Target, an EthD family reductase from Arthrobacter zhangbolii: MHTLVVLYGHPLDHDAFRTHFTTVHLPLARNIPGIRGFRHSHRLTAPEGTAPYFALFEADFDDEPAMQEAMTTAEGQLANADIPNFASGGVTVFTYRR

Starting binder, a 75-residue minibinder: MDKKEIKKYIKKEFKRIKKSLRKQMDEVLKQMIKKMKKNGGSAGKLKKKKKEVERAMDRVMKDIDKSFEEILEQD

Predicted complex (target, then binder):
Amino acid sequence: MHTLVVLYGHPLDHDAFRTHFTTVHLPLARNIPGIRGFRHSHRLTAPEGTAPYFALFEADFDDEPAMQEAMTTAEGQLANADIPNFASGGVTVFTYRR
Amino acid sequence: MDKKEIKKYIKKEFKRIKKSLRKQMDEVLKQMIKKMKKNGGSAGKLKKKKKEVERAMDRVMKDIDKSFEEILEQD
Repeated sequence: MHTLVVLYGHPLDHDAFRTHFTTVHLPLARNIPGIRGFRHSHRLTAPEGTAPYFALFEADFDDEPAMQEAMTTAEGQLANADIPNFASGGVTVFTYRR
Repeated sequence: MDKKEIKKYIKKEFKRIKKSLRKQMDEVLKQMIKKMKKNGGSAGKLKKKKKEVERAMDRVMKDIDKSFEEILEQD
């Protein structure tokens, strides 16, 4: 199992981010072929002060080649192209093996 | 502003977002077809791939429609 993680930095407009993330971006992302499971939140907290990131998305794939193939699909390319429409705080992307 | 006026405004915004998204979908499809032509894809394979991608984008748009309807049902 190989997991893609996307961390979203704090955007200029929190409500606009949350609306677009839940109504547009998540439908795009969860339709990517080969996803075995996914998790997300746009309400991250820290034990003190403001969390260092605003939102989280994780997607599970069978393995790293399956993940990379998924990113070449129309759904994968469209999800990636959508990020500038709402993610004014940027993204940090990494993966890990489970 | 009453709830009917707010819903009318939200519906108008959803239509605008969907129009913008369809333009983005068209651009993604164009780039994929261009890449396949560069890699030697036949005319038959290009046509088949185009239909496959269009069906996938229709499915995605249906899910986005569902998420918009869920927002409108929240009173």

The binder lays two helices across a helical face of the target. Target Val24, Pro27, Leu28, Ala74 and Leu78 offer nonpolar surface, while Thr23, Asn31, Glu75 and Asn85 offer polar groups. Every structure and binding effect here is computed, not measured. Each candidate adds binder mutations to the reference, the best design so far.

## Candidate 1

Q: Is p.Met32Thr/p.Ile64Leu a good or bad idea?

A: Bad; predicted binding drops sharply. Short Thr32 gives up methionine's packing on target Ala74, and Leu64 keeps target Val24 and Pro27 but loses Leu28. Thinner nonpolar coverage may explain it.

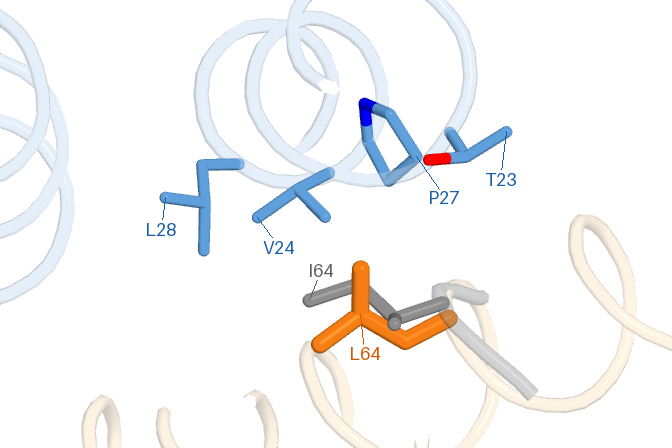
p.Ile64Leu beside target Val24, Pro27 and Leu28, with the old side chain gray, the new orange and the target blue. The close-ups each come from a single predicted structure, whose polar contacts are dashed; the description keeps to bonds found in a majority of the models.

## Candidate 2

Q: Does p.Leu21Glu/p.Ser67Gln help or hurt?

A: Neither, by prediction. Glu21 packs on target Val24, which leucine only grazed, but brings negative charge near target Asp82. Gln67 still rests on target Thr23 without serine's hydrogen bond to its backbone. Gains and losses may cancel, and the reference stays.

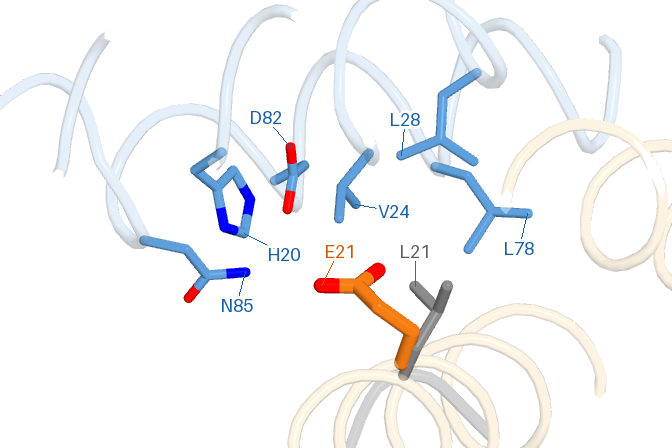
p.Leu21Glu near target Val24 and Asp82.

## Candidate 3

Q: True or false: p.Ala56Leu/p.Asp63Glu binds less tightly than the reference.

A: True, predicted binding is much weaker. Leu56 reaches target Asn31, Ala74 and Glu75, and Glu63 adds a salt bridge to target Arg30. But binder Val53, Ile64 and Ser67 lose contacts, so the longer side chains may unseat the second helix.

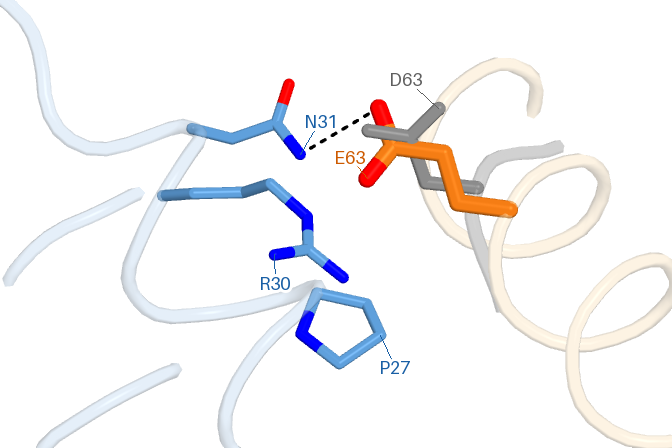
p.Asp63Glu with target Arg30 and Asn31.

## Candidate 4

Q: Would p.Asp63Glu/p.Ser67His disrupt binding?

A: Yes, severely in the model. Glu63 keeps the hydrogen bond to target Asn31 and again pairs with Arg30. His67 leaves target Thr23 for Pro27 and Arg30. These additions don't explain the drop, though Glu63 is shared with the previous candidate.

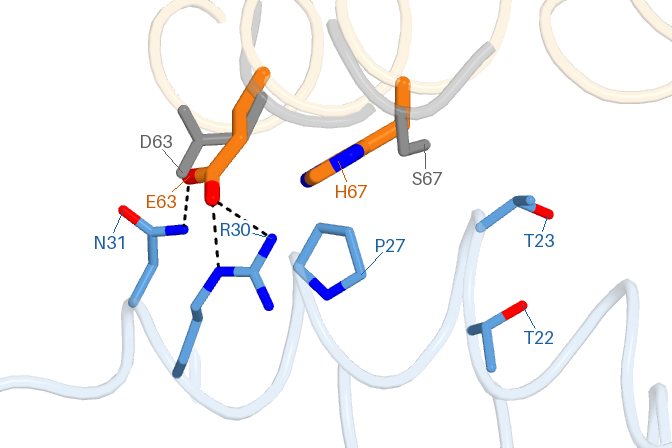
p.Asp63Glu/p.Ser67His among target Thr23, Pro27, Arg30 and Asn31.

## Candidate 5

Q: What happens with p.Val60Ile/p.Ile71Pro?

A: Predicted binding decreases. Ile60 covers target Leu28 and Asn31 as valine did, whereas Pro71 loses the packing on target Thr23. Proline disrupts helices, making it the likelier cause.

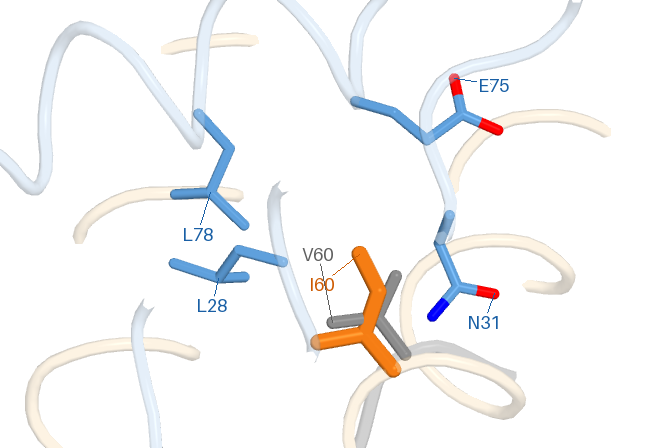
p.Val60Ile against target Leu28 and Asn31.

## Candidate 6

Q: Does p.Met32Leu/p.Ser67Ala weaken binding?

A: Yes, greatly, as modelled. Leu32 keeps target Ala74, but Ala67 has no hydroxyl for the backbone of target Thr23, and binder Phe68 slips off Thr23 and Val24. Candidate 2 tolerated losing that hydrogen bond, so lost packing may matter more.

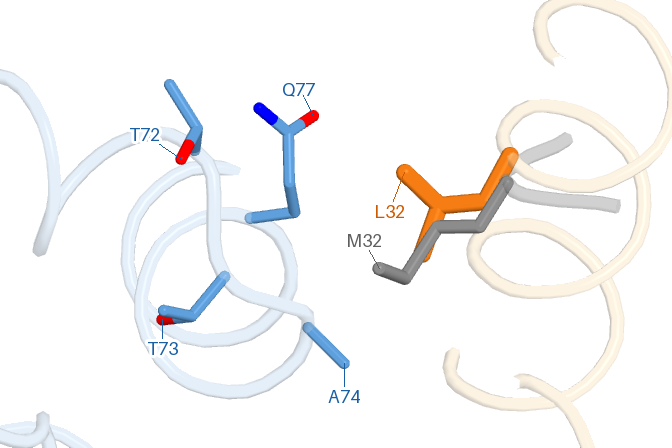
p.Met32Leu near target Ala74 and Gln77.

## Candidate 7

Q: Good idea or bad: p.Gln24Arg/p.Met57Ala?

A: Bad, with a steep predicted loss. Binder Gln24 had hydrogen-bonded to target Asn85 and the backbone of Ala81, while Met57 only brushed target Ala74. The model cannot place this candidate reliably, so its new contacts are unknown.

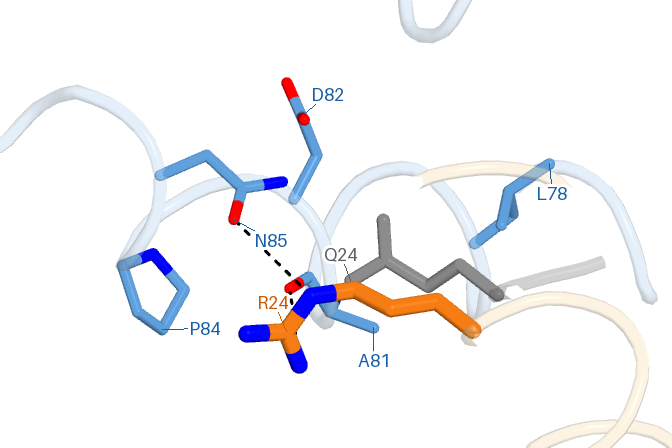
p.Gln24Arg near target Ala81 and Asn85.

## Candidate 8

Q: Does p.Met57Ile/p.Ile71Tyr hurt or help?

A: It helps predicted binding and becomes the reference. Ile57 packs on target Leu78, and Tyr71's broad ring spans target Thr19 and Thr23, where isoleucine reached only Thr23. Either could contribute, outweighing binder Ile64's lost contact with target Pro27.

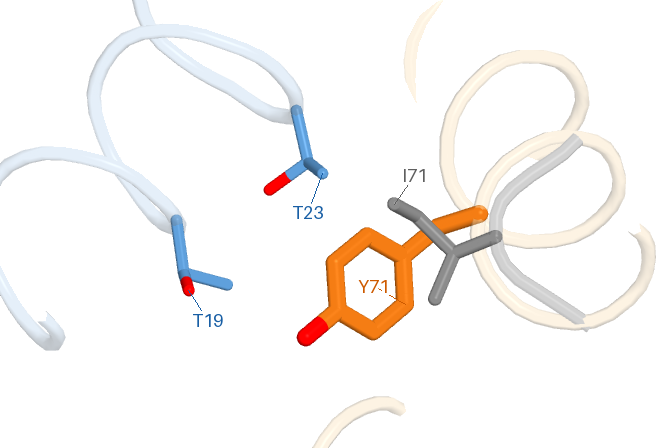
p.Ile71Tyr with target Thr19 and Thr23.

## Candidate 9

Q: True or false: p.Phe14Tyr/p.Gln24Ser binds less tightly than the reference.

A: True, and the predicted gap is large. Binder position 14 makes no lasting target contact either way. Ser24 loses glutamine's hydrogen bonds to target Ala81 and Asn85, probably because it is too short.

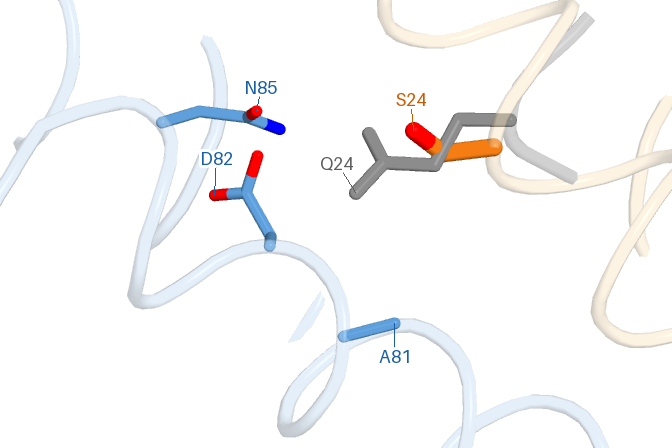
p.Gln24Ser near target Ala81 and Asn85.

## Candidate 10

Q: Would p.Ala56Ile/p.Asp75Gln disrupt binding?

A: No, it enhances predicted binding, and both mutations join the reference. Ile56 extends alanine's packing on target Glu75 to Ala74, and binder Arg59 gains a hydrogen bond to target Asn31. Binder position 75 makes no steady target contact, so Ile56 is the more plausible contributor, although removing a charge could matter.

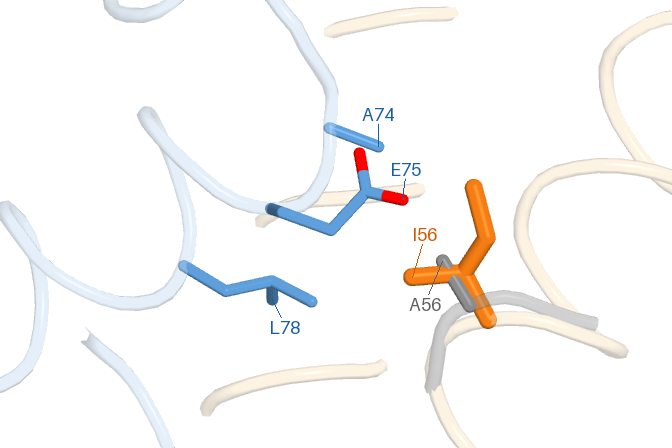
p.Ala56Ile against target Ala74 and Glu75.

## Candidate 11

Q: What does p.Ile6Arg/p.Arg59Lys do to binding?

A: Predicted binding stays put, as does the reference. Binder position 6 remains off the interface. Lys59 keeps the hydrogen bond to target Asn31 but loses the salt bridge to Glu75, which therefore looks dispensable.

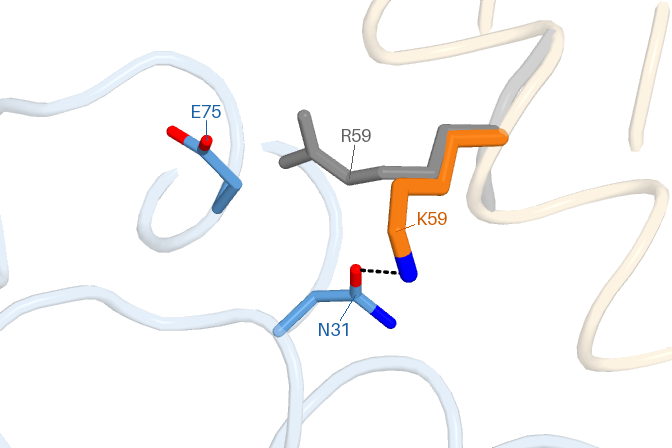
p.Arg59Lys with target Asn31 and Glu75.

## Candidate 12

Q: Does p.Ile17Arg/p.Gln24Asp weaken binding?

A: Yes, the model says it does. Binder position 17 has no steady contact before or after. Asp24 loses both glutamine hydrogen bonds and merely grazes target Asn85; its carboxylate cannot donate to the backbone carbonyl of Ala81.

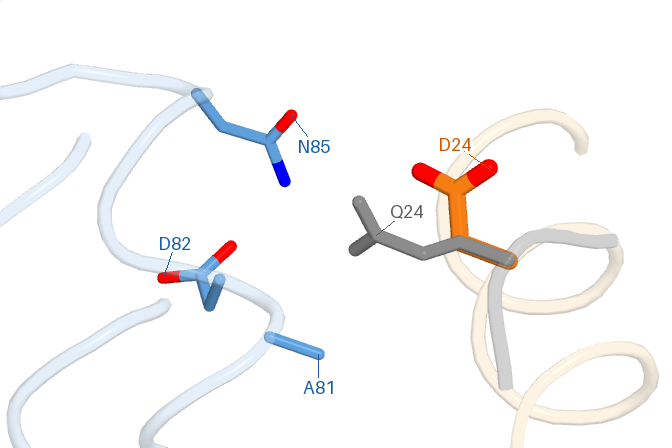
p.Gln24Asp near target Ala81, Asp82 and Asn85.

## Candidate 13

Q: Is p.Arg59Lys/p.Val60Ile a good or bad idea?

A: Neither, really; predicted binding holds steady and the reference stands. Lys59 again gives up the salt bridge to target Glu75, while Ile60 preserves valine's packing on target Leu28 and Asn31. This supports proline as the problem in candidate 5.

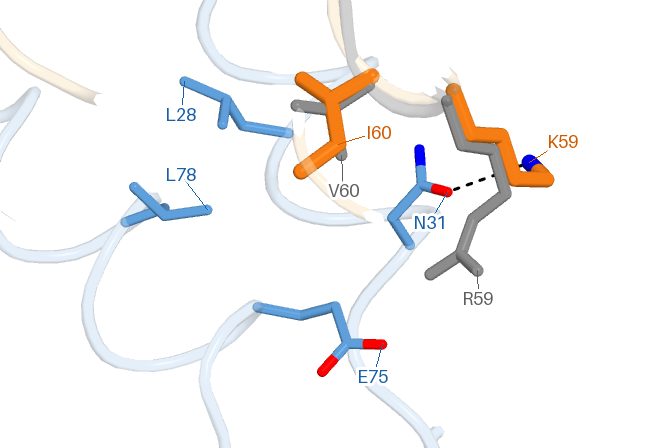
p.Arg59Lys/p.Val60Ile beside target Leu28, Asn31 and Glu75.

## Candidate 14

Q: Will p.Ile57Met/p.Phe68Glu help or hurt?

A: It hurts badly in the prediction. Met57 packs on target Leu78, which Ile57 only skims in the current reference. Glu68, however, abandons target Thr23 and Val24. A charged side chain is probably a poor substitute for a ring covering their methyl groups.

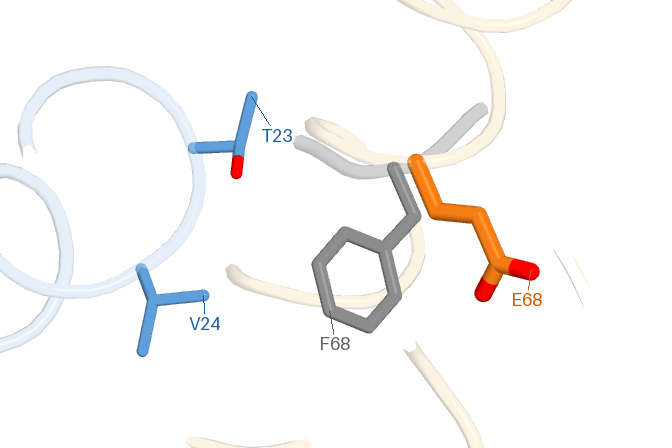
p.Phe68Glu beside target Thr23 and Val24.

## Candidate 15

Q: True or false: p.Gln24Thr/p.Phe68Leu binds less tightly than the reference.

A: True, computed binding is weaker. Thr24 still packs on target Ala81 but makes neither of glutamine's hydrogen bonds. Leu68 keeps target Thr23 and loses Val24. Both smaller side chains may fall short.

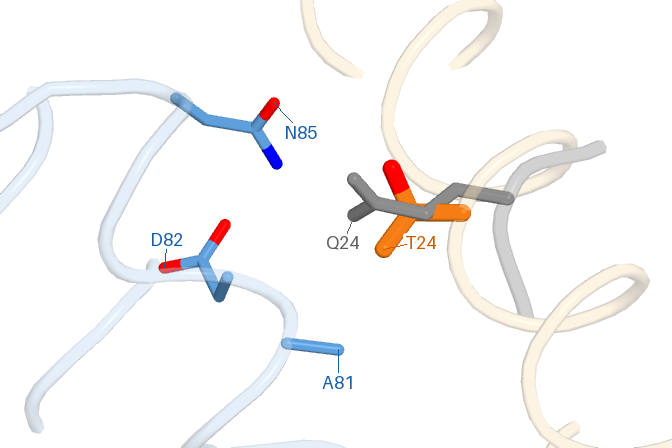
p.Gln24Thr near target Ala81 and Asn85.

## Candidate 16

Q: Would p.Gln24Asn/p.Met25Leu disrupt binding?

A: Yes, the predicted loss is large. Leu25 packs on target Leu78 as methionine did. Asn24, one carbon shorter than glutamine, still hydrogen-bonds to target Asn85 but loses Ala81. An amide apparently needs the right reach too, though Leu25 may share responsibility.

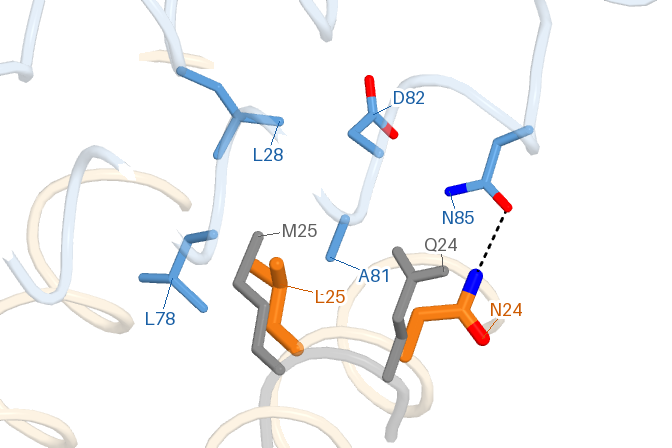
p.Gln24Asn/p.Met25Leu with target Leu78, Ala81 and Asn85.

## The resulting design

Candidate 10 is best overall, carrying p.Ala56Ile/p.Met57Ile/p.Ile71Tyr/p.Asp75Gln. Its interface is modelled with confidence, and its predicted binding is far better than the starting binder's.

Final sequence: MDKKEIKKYIKKEFKRIKKSLRKQMDEVLKQMIKKMKKNGGSAGKLKKKKKEVERIIDRVMKDIDKSFEEYLEQQ

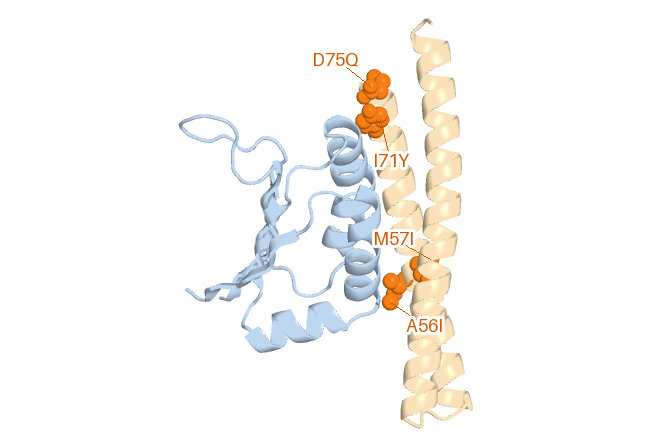
The final complex, with the target pale blue, the binder pale orange and side chains that differ from the start as orange spheres.

## What this target wants

Mutations came in pairs, so preferences at single positions are inferences. The predictions favor glutamine at binder position 24, long enough to hydrogen-bond to both target Asn85 and the backbone of Ala81. Every candidate replacing it fared worse.

They also favor broad nonpolar coverage. Binder Met25 and Val28 cover target Leu78, while Met32, Val53 and Ile56 gather around target Ala74. Binder Val60 and Ile64 cover target Leu28, and aromatic Phe68 and Tyr71 spread across target Thr19, Thr23 and Val24. Binder Asp63 and Ser67 add hydrogen bonds to target Asn31 and Thr23.

Lysine at binder position 59 and isoleucine at 60 appear tolerated. The predictions argue against replacing binder Met32 with threonine or leucine, shrinking or charging Phe68, and putting proline at 71. They also disfavor Glu63, whose extra salt bridge accompanied a large loss both times.